The target is a DWNN domain-containing protein from Gnathostomata.

Target sequence: MAHIHYKFSSKLSYDTVVFDGPNISLTDLKKQIMGREKLRAGDCDLQIINAQTKEEFTEDGGHIPKGSSVIVRRIPLIGVKSSSNSRFVDRQNANVLGFFL

Starting binder sequence: SMVERDTEAMKDKLRELIREIEEMLETSEDYDLILIMIDSDIRYARAFLRYLRKKGAPEEYIKEIQELMKEFEELKKKVEEKKNQ

Here is the predicted structure of the unmutated complex.
């Protein structure tokens, strides 16, 4: 079984996500962390940063390798919520909010 | 209105992010990570300003977000000073 070690930036200790294979997709990692922390995807998104390289993992950046340590932050949702109204500011192209690191 | 509600929600989230940065400054000396987090938060606020401008939001809402962006810039300066000590 493979592991990712994650820590919310406000916490002192790491927790662990377990999965099969050499890496986990960013989407799956966010889902597992939200499930463990009891966070709803409709309320926030997560920013995932490699704790050692300080590089942010982006949705287009592929997968996080097993054994990585990551810093996690809850970040605001821009332009989401409510099925009747869309507020997505710049989502037509790549997700521009978090990737310009 | 939708724009007013969205603006109040965003202000609350940005204030939460400011508190997170301040808390990290008390418990961590990883200033490079903190600077990356601040720059990311400023980018989120800037994207929300683009959303407000697209929606034709009253200028007062834009200024409220810009005031919070100034708080992030002040935090950035504080962290840069600590990094250089």
């Amino acid at each position: 079984m493979a592991h990712i070690h994650y820590k919310f930036s406000s916490k002192l200790s790491y927790d662990t996500v377990v999965f099969d294979g050499p890496n986990i997709s960013l989407t799956d990692l966010k889902k597992q962390i939200m499930g463990r922390e009891k966070l709803r995807a409709g309320d926030c998104d997560l920013q995932i940063i490699n704790a050692q390289t300080k590089e942010e993992f982006t949705e287009d950046g592929g997968h996080i390798p097993k054994g990585s340590s990551v810093i996690v932050r809850r970040i605001p949702l821009i332009g989401v919520k409510s099925s009747s109204n869309s507020r997505f500011v710049d989502r037509q192209n790549a997700n521009v909010l978090g990737f310009f690191l | 209105s939708m724009v007013e509600r969205d603006t109040e929600a965003m202000k609350d989230k940005l204030r939460e992010l400011i508190r997170e940065i301040e808390e990290m400054l008390e418990t961590s000396e990883d200033y490079d990570l903190i600077l990356i987090m601040i720059d990311s938060d400023i980018r989120y606020a800037r994207a929300f300003l683009r959303y407000l401008r697209k929606k034709g939001a009253p200028e007062e809402y834009i200024k409220e977000i810009q005031e919070l962006m100034k708080e992030f810039e002040e935090l950035k300066k504080k962290v840069e000073e600590k990094k250089n000590q």

Every structure and binding effect here is computed, and however reasonable it looks, none has been measured.

## Round 1: position 36

We begin with valine in place of Ile36, in the binder's second helix. The design is predicted to bind better. Isoleucine rests against the target's Lys54, whereas valine only grazes Lys54 and Ile49. The binder shifts and its Asp30 settles against that lysine, so the shorter side chain may allow a better fit. This becomes the parent sequence, the best so far and the basis for further mutations.

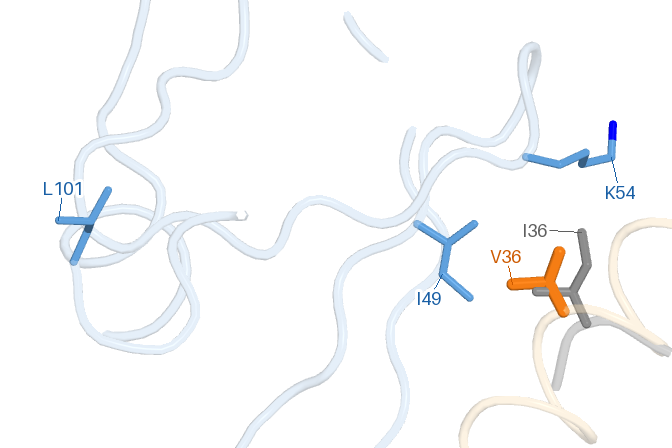
Valine (orange) in place of Ile36 (gray), near target Ile49 and Lys54 (blue). Throughout, dashed lines are the polar contacts of just the one model drawn; the description keeps to bonds found in a majority of the models.

## Round 2: positions 17, 20 and 33

Next come isoleucine in place of Leu17, aspartate in place of Glu20 and valine in place of Leu33. The modelled interaction gets weaker. Position 17 still touches the target's Pro76, but Asp20 loses glutamate's hydrogen bond to target Ser9 and salt bridge to Arg73, and Val33 loses target Ile49. Shorter reach may explain both losses.

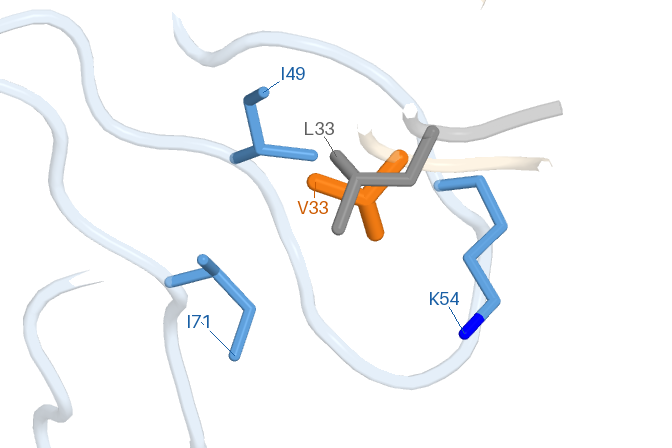
Valine in place of Leu33, near target Ile49, Lys54 and Ile71.

## Round 3: positions 16, 20 and 30

With proline in place of Glu16, aspartate in place of Glu20 and phenylalanine in place of Asp30, the design is far less likely to bind, by the model. It cannot be placed reliably. The original acids pair with the target's Arg74, Arg73 and Lys54, respectively, and proline may also disrupt the first helix.

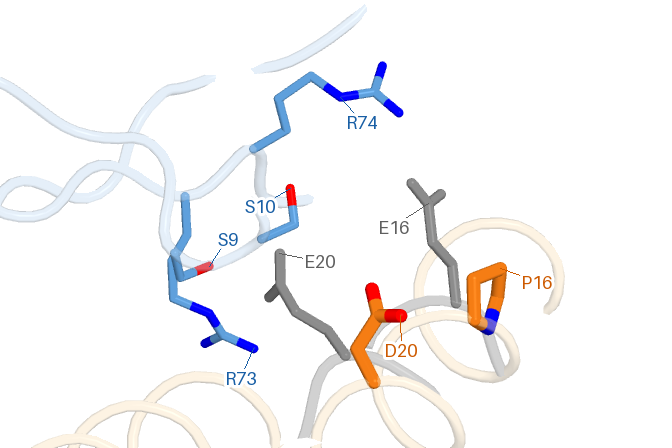
Proline in place of Glu16 and aspartate in place of Glu20, overlaid on the earlier pose near target Arg73 and Arg74.

## Round 4: positions 13, 47 and 54

Now take tryptophan in place of Lys13, methionine in place of Ala47 and glutamate in place of the binder's Lys54. Predicted binding is about the same. Lys13 sits near the target's similarly charged Arg74; tryptophan hydrogen-bonds to that arginine's backbone and lies against Ile75 and Pro76. Position 47 trades target Ile78 for Phe100, and position 54 stays out of steady contact. Losses along the second helix may offset the gains, and the parent sequence stays.

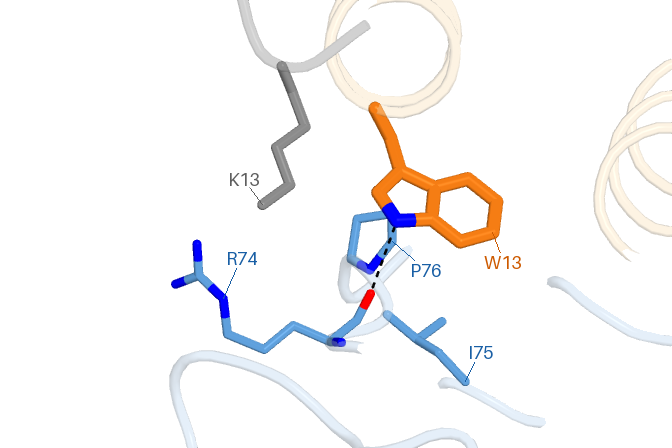
Tryptophan in place of Lys13, beside target Arg74, Ile75 and Pro76.

## Round 5: positions 13, 17 and 40

Here we have glutamate in place of both Lys13 and Leu17, and isoleucine in place of Ser40. The design is predicted to bind much worse, and its pose is uncertain. Charge at position 17 probably suits the target's Pro76 poorly, and isoleucine cannot keep serine's hydrogen bond to target Gln47, though we cannot separate these effects.

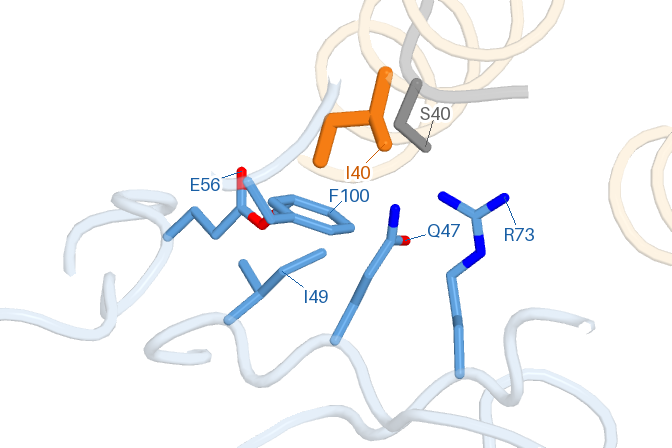
Isoleucine in place of Ser40, near target Gln47 and Ile49.

## Round 6: positions 9, 13 and 45

This round puts valine in place of Ala9, tryptophan in place of Lys13 and glycine in place of Ala45. The modelled interaction gets much stronger. Unlike alanine, Val9 reaches the target's Pro76 and Ile78. Trp13 again replaces an unfavorable charge with a bond to the Arg74 backbone and contact with Ile75 and Pro76. Position 45 makes no steady contact either way. The binder shifts, bringing its Met2 against target Gly79 and Lys81. A better nonpolar fit is plausible, but the credit is shared, and all three mutations enter the parent sequence.

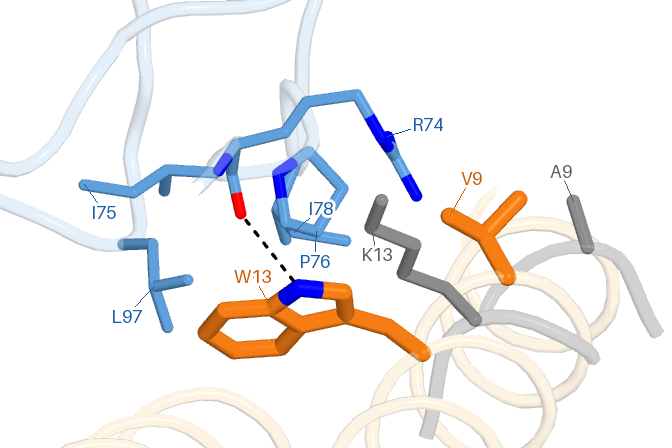
Valine in place of Ala9 and tryptophan in place of Lys13, along target Arg74, Pro76 and Ile78.

## Round 7: positions 24, 37 and 43

Histidine in place of Met24, tryptophan in place of Met37 and tyrosine in place of Arg43 make binding far less likely, by the model. Position 24 stays peripheral. Trp37 adds contact with the target's Ser9 and Ile49 but loses methionine's backbone hydrogen bond to Arg73, while Tyr43 gives up a salt bridge to target Glu56. The extra bulk seems a poor trade for those polar links.

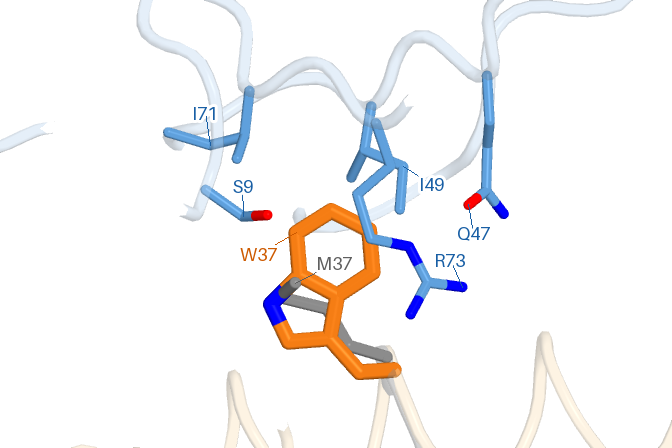
Tryptophan in place of Met37, among target Ser9, Ile49, Ile71 and Arg73.

## Round 8: position 2

With arginine in place of Met2, the design is predicted to bind much worse. Methionine lies against the target's Gly79 and Lys81; arginine merely brushes Ser82. The binder moves, and its Asp6 and Trp13 lose their hydrogen bonds to the target backbone.

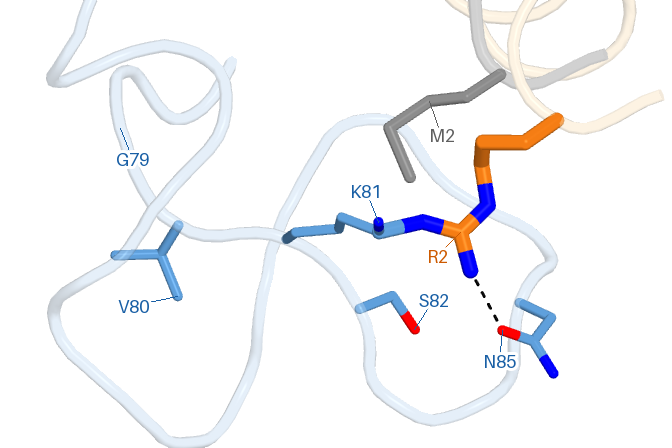
Arginine in place of Met2, near target Gly79, Lys81 and Ser82.

## Round 9: position 2

What about glutamate in place of Met2? The modelled interaction gets much weaker. Despite its opposite charge, glutamate hardly meets the target's Lys81, and the binder's Asp6 loses target Ile78 and Gly79. Since either charge is costly, methionine's flexible, nonpolar chain probably helps seat this end of the helix.

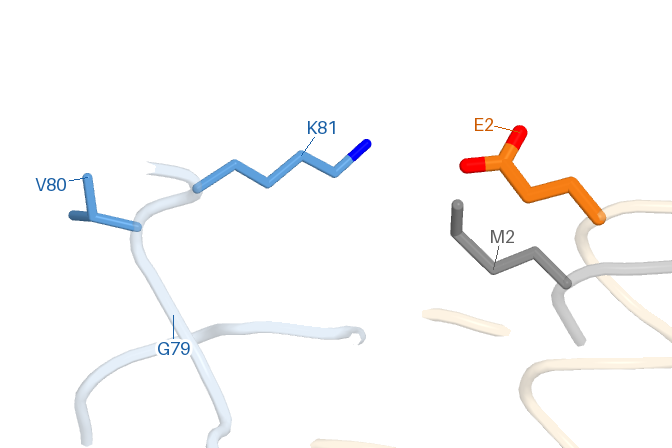
Glutamate in place of Met2, near target Gly79 and Lys81.

## Round 10: positions 13, 20 and 41

We try methionine in place of Trp13, valine in place of Glu20 and tyrosine in place of Asp41. By the model, binding is far less likely, and no dependable pose emerges. The original residues hydrogen-bond to the target's Arg74 backbone and Ser9, and form a salt bridge with Arg73. The replacements are poorly equipped for those roles.

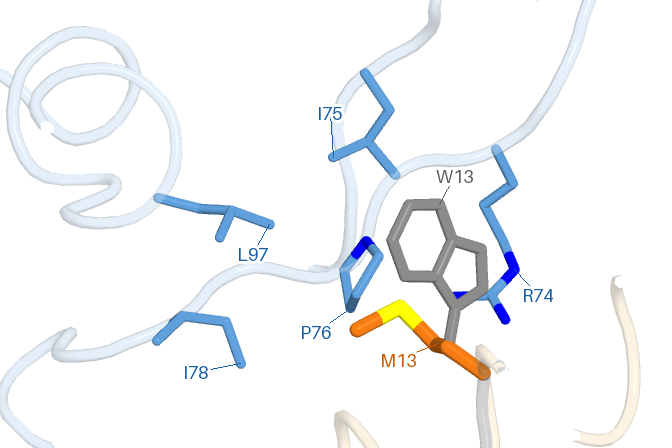
Methionine in place of Trp13, overlaid on the earlier pose beside target Arg74, Ile75 and Pro76.

## Round 11: positions 17, 39 and 54

Next are asparagine in place of both Leu17 and Asp39, and glutamate in place of the binder's Lys54. This design is predicted to bind better. Asn17 has less contact with the target's Arg73 than leucine does, position 39 still has no steady partner, and position 54 keeps touching target Phe100. Elsewhere, binder Glu20 gains a hydrogen bond to the backbone of target Ser10. The mutated residues' own contacts don't explain the gain, but all three join the parent sequence.

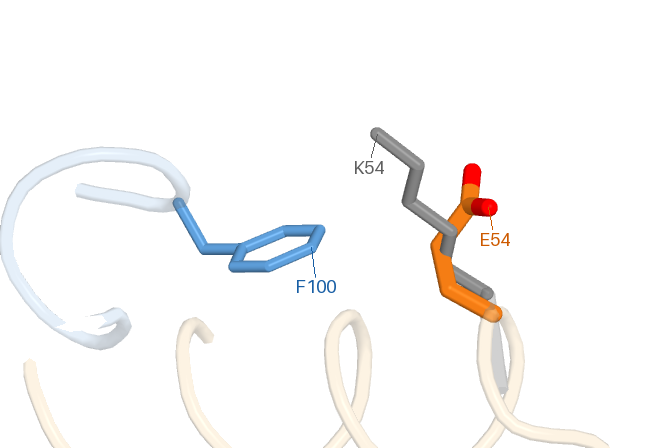
Glutamate in place of binder Lys54, beside target Phe100.

## Round 12: position 9

Phenylalanine in place of Val9 weakens the modelled interaction. Valine touches the target's Ile78, while the ring moves to Pro76, and binder Glu16 loses its salt bridge to target Arg74. The ring may be too large here.

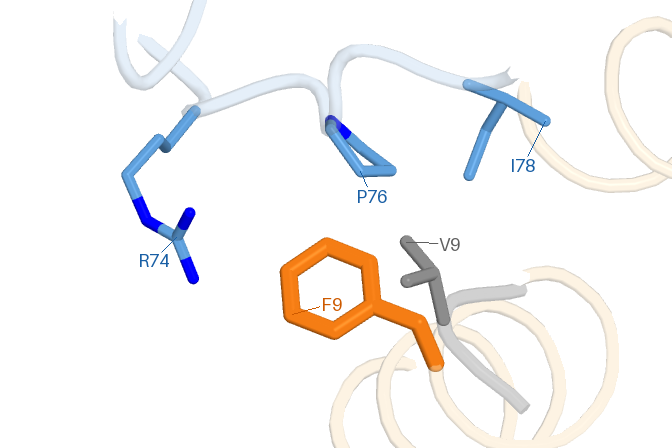
Phenylalanine in place of Val9, near target Pro76 and Ile78.

## Round 13: position 37

With isoleucine in place of Met37, predicted binding is essentially unchanged. Isoleucine keeps contact with the target's Arg73 but loses Ser9 and the backbone hydrogen bond, suggesting that this bond is dispensable. The parent sequence keeps methionine.

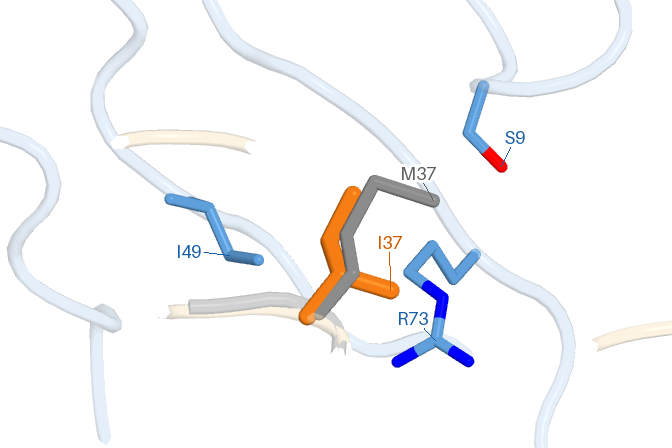
Isoleucine in place of Met37, near target Ser9 and Arg73.

## Round 14: positions 6, 32 and 44

Consider glycine in place of Asp6, asparagine in place of Asp32 and glutamine in place of Tyr44. The design is predicted to bind much worse. Gly6 loses aspartate's hydrogen bond to the target's Gly79 backbone and most contact with Ile78. Position 32 stays against target Lys54. Gln44 leaves tyrosine's nonpolar partners, target Ile75, Leu97 and Leu101, for Phe88. The changes at 6 and 44 are the likelier causes.

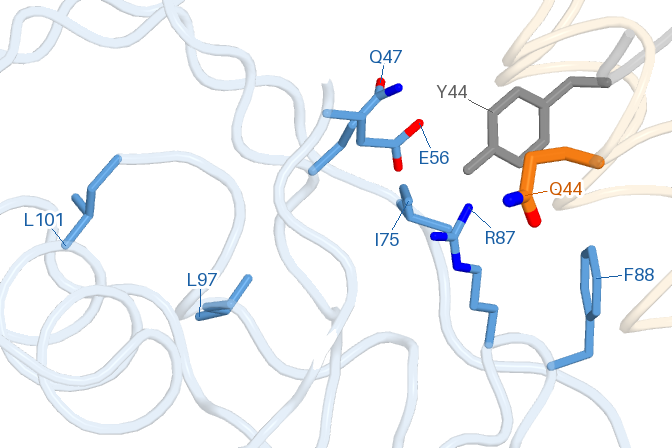
Glutamine in place of Tyr44, with target Ile75, Phe88, Leu97 and Leu101.

## Round 15: position 30

Arginine in place of Asp30, in the binder's loop, makes binding less likely, by the model. A salt bridge to the target's Lys54 gives way to a positive charge near target Lys7, so attraction presumably turns into repulsion.

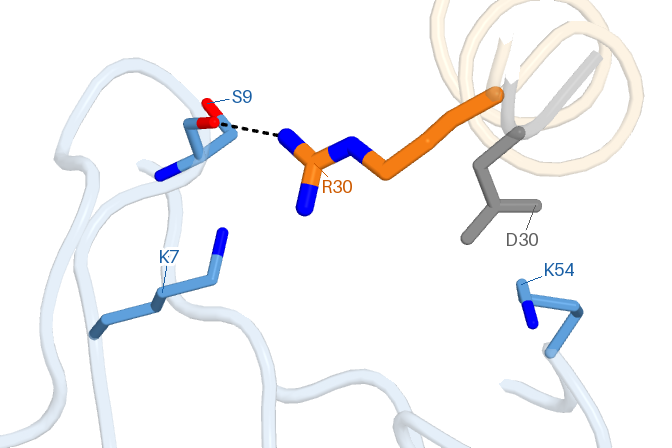
Arginine in place of Asp30, near target Lys7 and Lys54.

## Round 16: positions 13, 37 and 44

Now we put methionine in place of Trp13, tyrosine in place of Met37 and histidine in place of Tyr44. The modelled interaction gets far weaker, with no trustworthy placement. Both large rings that meet the target's Ile75 are gone, and Tyr37 may crowd target Arg73, though no single cause is isolated.

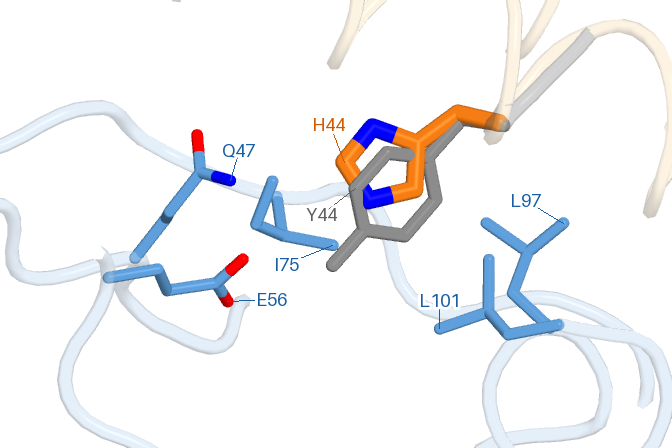
Histidine in place of Tyr44, overlaid on the earlier pose near target Ile75, Leu97 and Leu101.

## Round 17: positions 6, 43 and 48

With valine in place of Asp6, histidine in place of Arg43 and glutamate in place of Phe48, the design is predicted to bind much worse. Val6 loses the bond to the target's Gly79, His43 loses the salt bridge to Glu56, and Glu48 abandons Ile78 and Leu97. A charge probably fits that oily patch poorly.

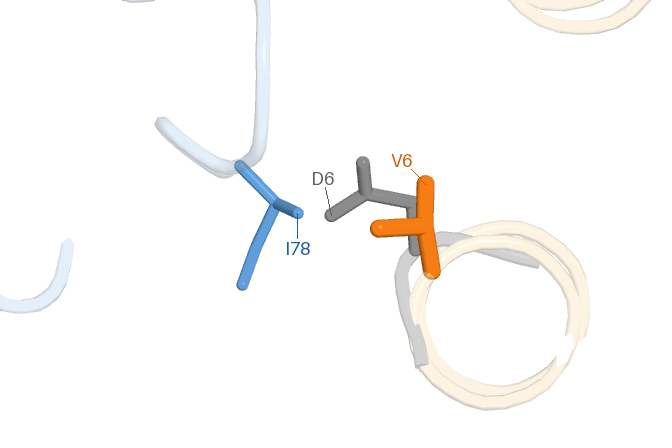
Valine in place of Asp6 near target Ile78, with the old binder overlaid on the new pose.

## Round 18: position 40

Alanine in place of Ser40 leaves the design less likely to bind, by the model. Removing the hydroxyl removes a hydrogen bond to the target's Gln47, the likely cause, and leaves only faint contacts.

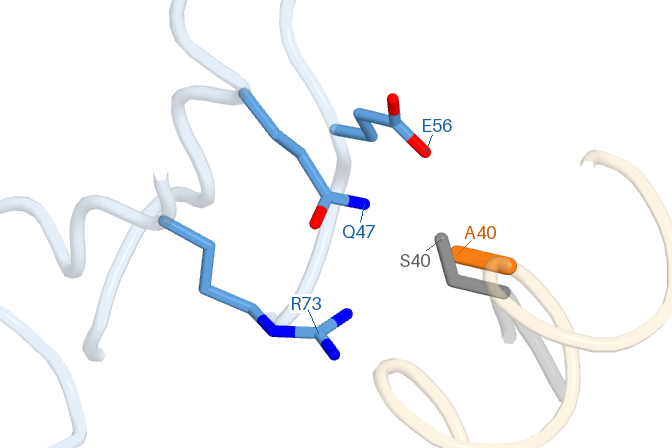
Alanine in place of Ser40, near target Gln47, Glu56 and Arg73.

## Round 19: position 44

With leucine in place of Tyr44, the modelled interaction gets weaker. Tyrosine spans the target's Ile75, Leu97 and Leu101, while leucine holds no steady contact. Being nonpolar seems insufficient without the ring's reach.

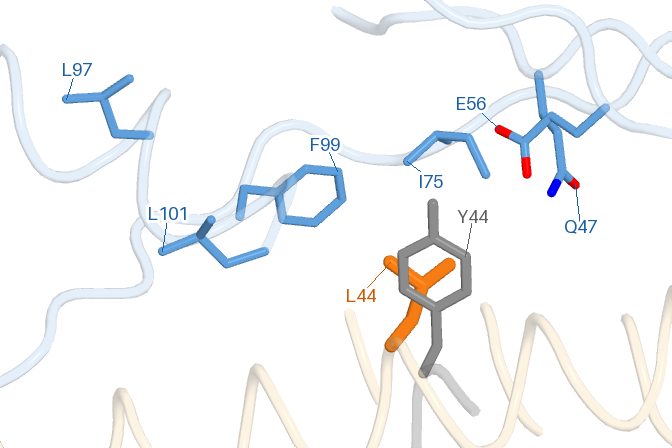
Leucine in place of Tyr44, near target Ile75, Leu97 and Leu101.

## What this target wants

The best design comes from round 11 and is predicted to bind far better than the start. It carries Val9, Trp13, Asn17, Val36, Asn39, Gly45 and Glu54.

Final sequence: SMVERDTEVMKDWLRENIREIEEMLETSEDYDLILVMINSDIRYGRAFLRYLREKGAPEEYIKEIQELMKEFEELKKKVEEKKNQ

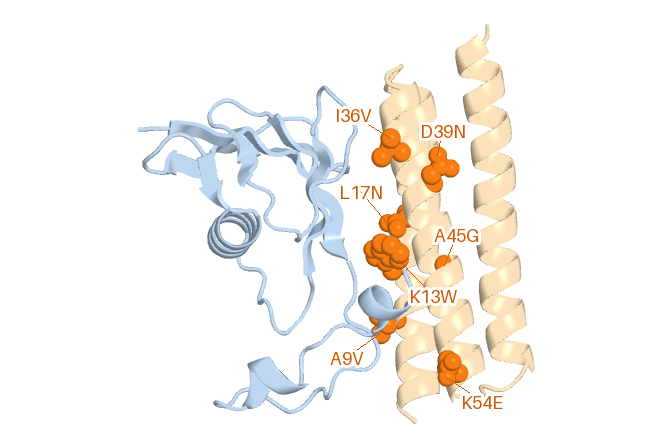
The final complex, with the target pale blue, the binder pale orange and changed side chains as orange spheres.

The predictions favor a nonpolar face against the target's Ile75, Pro76, Ile78 and Leu97. On the binder, that means compact Val9 and aromatic Trp13, Tyr44 and Phe48, with Met2 beside target Gly79. Medium-sized nonpolar residues suit binder positions 33, 36 and 37.

Around this face, they favor matched polar partners: binder Glu16, Asp30, Asp41 and Arg43 opposite target Arg74, Lys54, Arg73 and Glu56, respectively, and hydrogen bonds from binder Asp6, Glu20 and Ser40 to target Gly79, Ser9 and Gln47.

Single mutations give the clearest evidence on what to avoid. The predictions disfavor charge at binder position 2, a bulky ring at 9, positive charge at 30, loss of the hydroxyl at 40 and a shorter, nonaromatic side chain at 44.